Client: My target is small ribosomal subunit protein bS6: MSFYESVFIVRQDVSLNDIDKIVDDFSKIIKDNNGAIVKKEYWGLRALAYKIGNHKKGHYYLLGLDTTPAVKQELERKMKLNENIIRFLTQKVDSISNEPSPILKNQSTENTPVIDVTAN

My starting nanobody is: QVQLQESGGGLVQAGGSLRLSCTTSGFTYSIELVSWFRQAPGEEREFVGRITVGSGSTRYADSVKGRFTISRDNAKNTFYLQMNSLKTEDTAVYYCAALDERSYNYYWGQGTQVTVSS

Here is the predicted structure of the unmutated complex.
Amino acid sequence: MSFYESVFIVRQDVSLNDIDKIVDDFSKIIKDNNGAIVKKEYWGLRALAYKIGNHKKGHYYLLGLDTTPAVKQELERKMKLNENIIRFLTQKVDSISNEPSPILKNQSTENTPVIDVTAN
Amino acid sequence: QVQLQESGGGLVQAGGSLRLSCTTSGFTYSIELVSWFRQAPGEEREFVGRITVGSGSTRYADSVKGRFTISRDNAKNTFYLQMNSLKTEDTAVYYCAALDERSYNYYWGQGTQVTVSS
Repeated sequence: MSFYESVFIVRQDVSLNDIDKIVDDFSKIIKDNNGAIVKKEYWGLRALAYKIGNHKKGHYYLLGLDTTPAVKQELERKMKLNENIIRFLTQKVDSISNEPSPILKNQSTENTPVIDVTAN
Repeated sequence: QVQLQESGGGLVQAGGSLRLSCTTSGFTYSIELVSWFRQAPGEEREFVGRITVGSGSTRYADSVKGRFTISRDNAKNTFYLQMNSLKTEDTAVYYCAALDERSYNYYWGQGTQVTVSS
């Protein structure tokens, strides 16, 4: 058993409900093979670094995995076969933090406080 | 506040037995599973075994299969690792970890030392 972080990008035109179904299907591959999902974060609809097909944006999703290399490879194989997955990257890590990922913290810190413009 | 505390570690001779306890408290939601890991000095952390709380299903690493057994008490706040036929290569710090069913947070104890002498 090793820890992995898997980031994948879903086509822009896929609904949030269908994204949840995709995530559930991927999670089931891990759980059915005695692994665990130990982090699950939606990072939002974001611009792609370059256009993939006709898409300029995609839904970013993170899964933290506690599983074997063989099951990780099977998950990646299923991601390749799913036409709604534009791209994915899975990395072995030493541990998975319970803290929200930095990309979510940066989004929070990028929000400005309420700008109060008072005029009579 | 979520807390896990391992206990029951110690020194034991090869061929002996030892039972570790993992006491859990402070979970807001149900525990989905509890895993045991171990780590010897200078080595990577190794999976030992897991119990899925809802089903009672267990799984073990090949290195301990048939020798180690995971169980829980009826109050469902303490998990046990029964270690039989201990070998010197079982020497390690043993950790329990529990997965929160709804948050997906994986909480770890501080570990308990097991030393198996020949």

How does it sit?

Consultant: The structures are computer models, and the binding effects are predicted from them, not measured. Numbering is sequential along each chain, without an antibody scheme.

In the binder's CDR3, L99, Y104 and Y106 gather around the target's strand residue V38. From CDR2, R50 forms a salt bridge with target D66, and R59 rests against the target's loop residue N34. Framework residues R45, F47 and W108 cover the target's M1 and F3.

Client: What does Y104E do in CDR3?

Consultant: It is predicted to destabilize the complex. The tyrosine lies against target V38 and K40, while the glutamate candidate has no reliable pose. A possible charge pair with that lysine apparently cannot replace the ring.

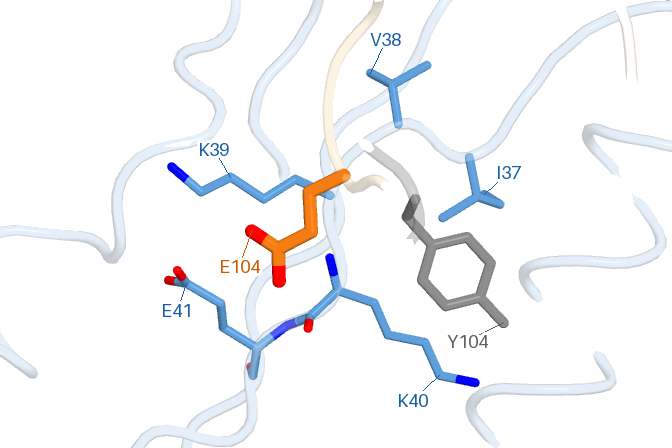
Y104E near target I37 to E41, with the old side chain gray, the new one orange and target residues blue. Only one of the repeated predictions is pictured each time, with dashes for its possible hydrogen bonds; only those that persist from model to model count as bonds in the text.

Client: And L99T with Y104V?

Consultant: The modelled interaction gets weaker, and the placement is uncertain. Both mutations shrink side chains covering target V38, so lost packing is plausible, though their effects cannot be separated.

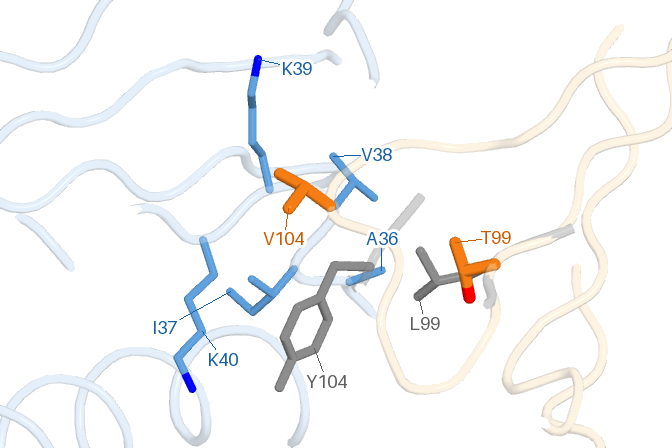
L99T and Y104V overlaid on the earlier pose, near target A36 to K40.

Client: What about R50K with Y104R?

Consultant: This pair is predicted to destabilize the complex, leaving no dependable pose. Lysine may fail to span target D66 and the N34 backbone as R50 does, and arginine at 104 would bring positive charge near target K40.

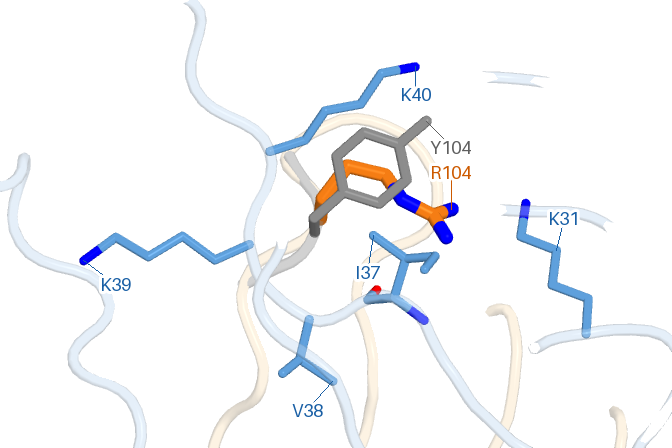
Y104R overlaid on the earlier pose, near target K31 and I37 to K40.

Client: Y104A alone?

Consultant: The modelled interaction weakens. Alanine removes the ring that meets target V38 and K40, and no clear pose emerges, suggesting that this broad surface matters. The start remains the working design.

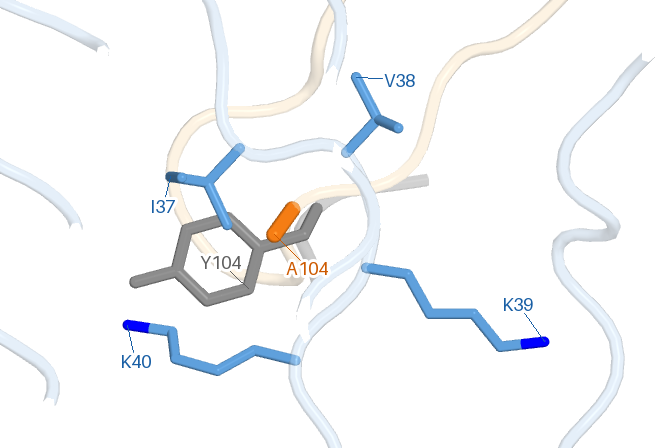
Y104A beside target I37 to K40.

Client: How about V34M in CDR1 with Y106W in CDR3?

Consultant: Together they are predicted to stabilize the complex, and this becomes the working design. Y106 touches target F3 and V38 and hydrogen-bonds to D66 and N98. The larger tryptophan instead bonds to the target's V38 backbone and lies against N98. Binder position 34 makes no lasting contact either way, though it could contribute indirectly.

The pose also shifts. Binder F47 moves from target M1 to F3, binder R59 now meets target M1, F3 and D66, and binder R50 gains packing but loses its bond to target N34.

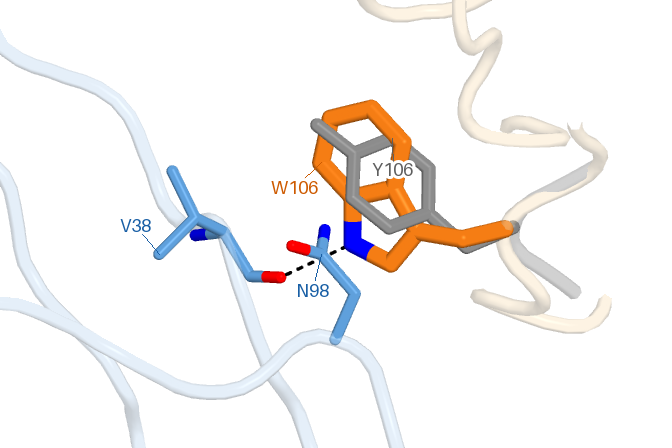
Y106W near target V38 and N98, with the old binder overlaid on the new pose.

Client: From there, R59N with Y104H?

Consultant: The modelled interaction gets much weaker, with no trustworthy pose. Asparagine cannot keep R59's salt bridge to target D66. Histidine offers less surface than Y104, which now lies along target I37, K39 and K40 and bonds to the I37 backbone. Either mutation could be responsible.

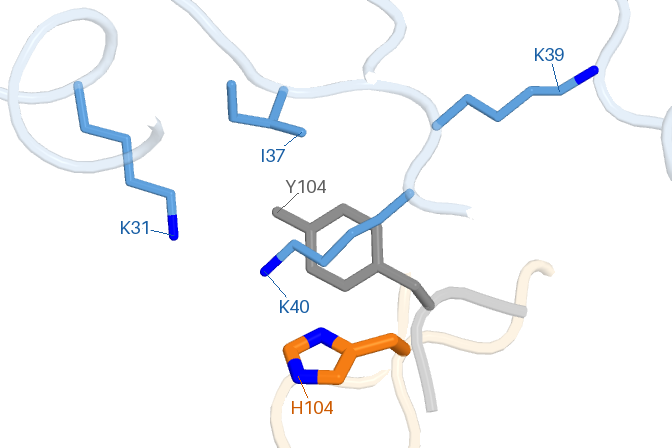
Y104H overlaid on the earlier pose, near target K31, I37, K39 and K40.

Client: Y104M with W106Q?

Consultant: They are predicted to destabilize the complex greatly, and the pose is unresolved. Flexible chains replace rings that combine packing with hydrogen bonds to the target's I37 and V38 backbone, probably fitting that strand less well.

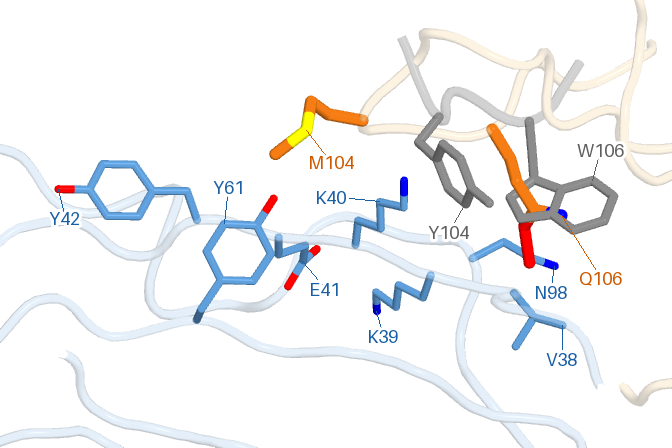
Y104M and W106Q near target V38 to Y42, Y61 and N98.

Client: And Y104V with W106T?

Consultant: Again the modelled interaction is far weaker. The candidate cannot be placed reliably, but these short, branched side chains probably cannot reach the target backbone as the aromatics do.

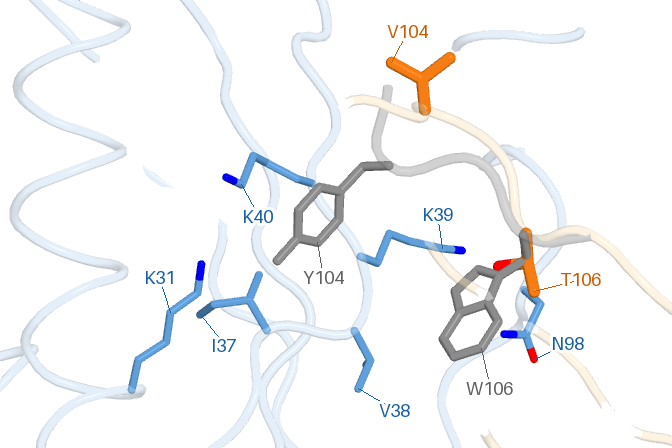
Y104V and W106T overlaid on the earlier pose, near target K31, I37 to K40 and N98.

Client: What does L99F do in CDR3?

Consultant: It is predicted to destabilize the complex severely. Leucine only grazes target I37 and V38, yet phenylalanine leaves no convincing pose. There may be no room for a rigid ring.

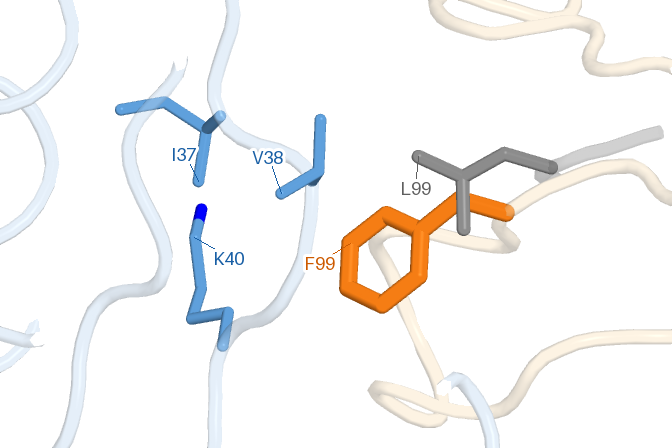
L99F near target I37, V38 and K40.

Client: L99N instead?

Consultant: The modelled interaction gets weaker than the working design's. Asparagine still brushes target I37 but loses V38, suggesting that a polar amide suits this hydrophobic patch poorly. L99 stays.

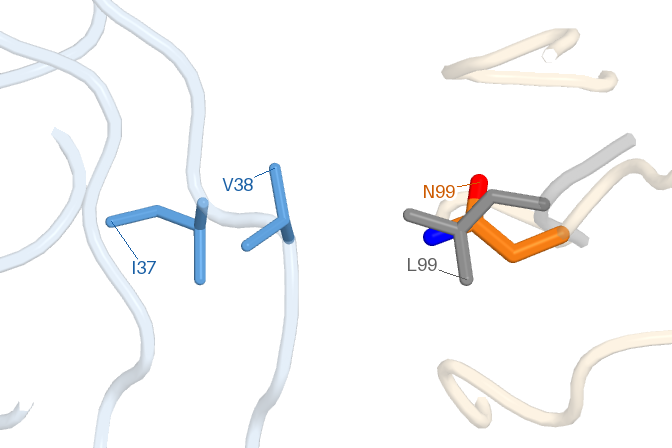
L99N beside target I37 and V38.

Client: What about E32Y in CDR1 with T52V in CDR2?

Consultant: The modelled interaction gets stronger, and both join the working design. Position 32 trades a salt bridge with the target's helix residue K31 for packing against it and a hydrogen bond to the target's I37 backbone. Valine lightly touches target G35 and A36, where threonine has no steady contact. Binder R50 regains its bond to target N34, while it and binder R59 lose some packing. The tyrosine looks influential, but neither mutation appears alone.

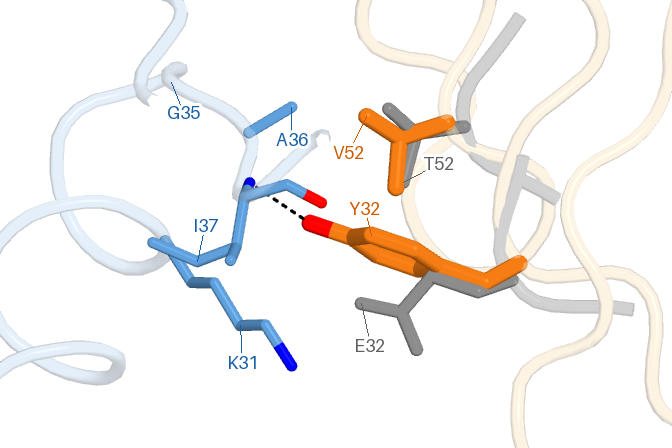
E32Y and T52V near target K31, G35, A36 and I37.

Client: V52I with R59K?

Consultant: A large destabilization is predicted, with no settled pose. Isoleucine may crowd target G35 and A36. Lysine keeps the charge but may not reproduce arginine's fit against target M1 and D66.

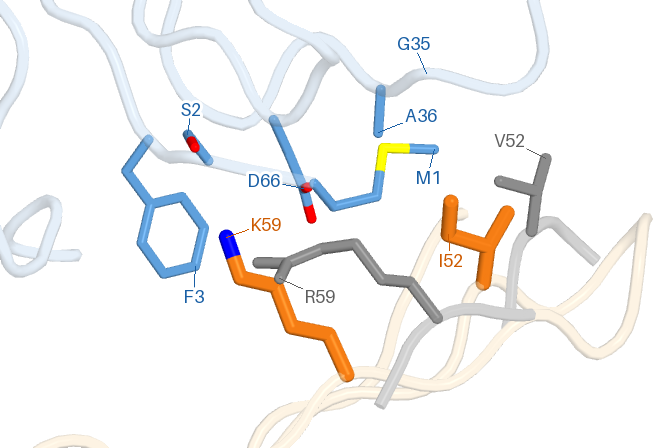
V52I and R59K near target M1 to F3, G35, A36 and D66.

Client: Y32F with R59H?

Consultant: The modelled interaction weakens sharply, and the placement becomes doubtful. Phenylalanine lacks the hydroxyl that probably bonds to the target's I37 backbone, but histidine also changes the shape facing target M1 and D66, so the cause is unclear.

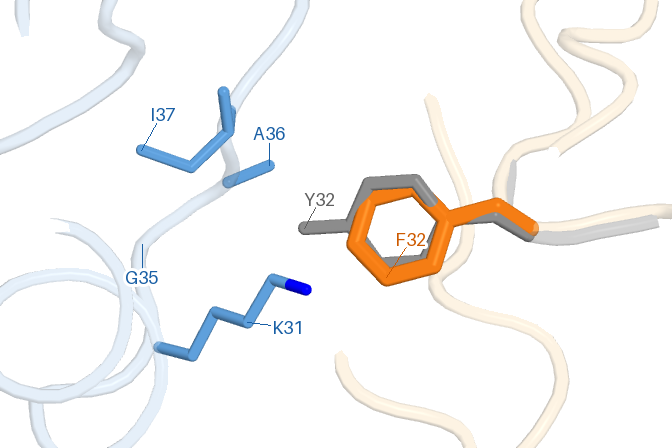
Y32F overlaid on the earlier pose, near target K31 and G35 to I37.

Client: What does R50N do by itself?

Consultant: It is predicted to destabilize the complex greatly. Asparagine hydrogen-bonds to target D66, but the salt bridge and the bond to the target's N34 backbone disappear, and binder L33 loses contact with target V38. Arginine's reach and charge both seem useful.

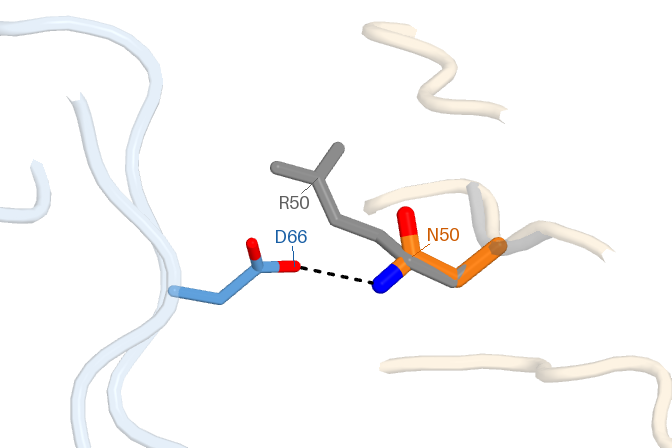
R50N beside target D66, with the old binder overlaid on the new pose.

Client: And R59D by itself?

Consultant: The modelled interaction gets much stronger, making this the working design. The local contacts do not explain it: aspartate still touches target M1 and D66, but loses the M1 backbone bond and replaces the salt bridge with neighbouring negative charges. The benefit may lie elsewhere in CDR2, since binder S57 now meets target N34 and bonds to its backbone, while binder R50 packs against target A36.

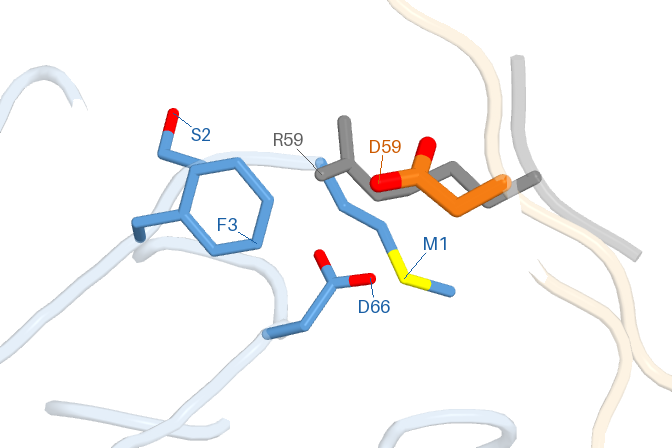
R59D near target M1, S2, F3 and D66.

Client: What about reverting with D59R and W106Y?

Consultant: That is predicted to destabilize the complex, so neither is kept. Arginine recovers its bonds to target M1 and D66, and tyrosine bonds to the target's V38 backbone and N98. However, binder L33 and S57 lose packing against target A36 and N34, respectively, which may outweigh those bonds.

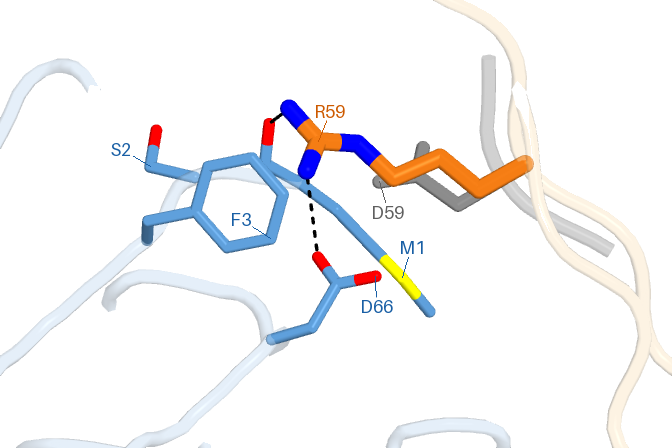
D59R near target M1, S2, F3 and D66.

Client: Which design comes out best?

Consultant: The one carrying E32Y, V34M, T52V, R59D and Y106W: QVQLQESGGGLVQAGGSLRLSCTTSGFTYSIYLMSWFRQAPGEEREFVGRIVVGSGSTDYADSVKGRFTISRDNAKNTFYLQMNSLKTEDTAVYYCAALDERSYNWYWGQGTQVTVSS

Its interface is confidently modelled, and its predicted interaction is much stronger than the start's.

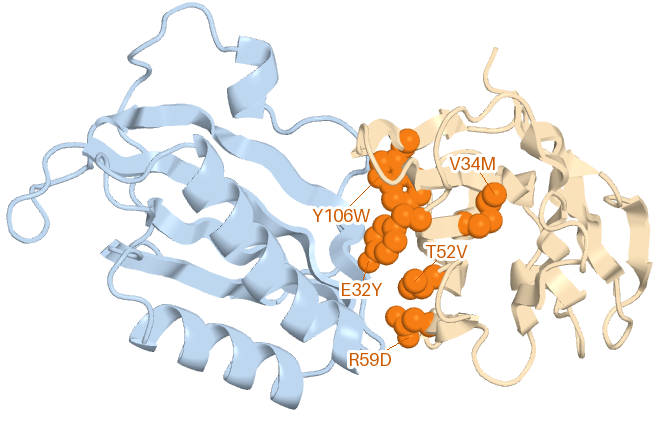
The final complex, with the target pale blue, the binder pale orange and mutated side chains as orange spheres.

Client: So what does this target want from a binder?

Consultant: The predictions favor aromatics that both pack and hydrogen-bond along the target's I37 to K40 strand: tyrosine at binder positions 32 and 104, and tryptophan at 106. Binder L33 and L99 supply aliphatic contact with target V38, while framework F47 and W108 cover target F3 and N98. In CDR2, they favor arginine at 50 to reach target D66 and N34, serine at 57 against that N34 backbone, and aspartate over arginine at 59.

They disfavor removing the ring at 104, putting phenylalanine or asparagine at 99, and shortening R50 to asparagine. They also caution against protecting every salt bridge, since the candidates that give one up through E32Y or R59D come out ahead.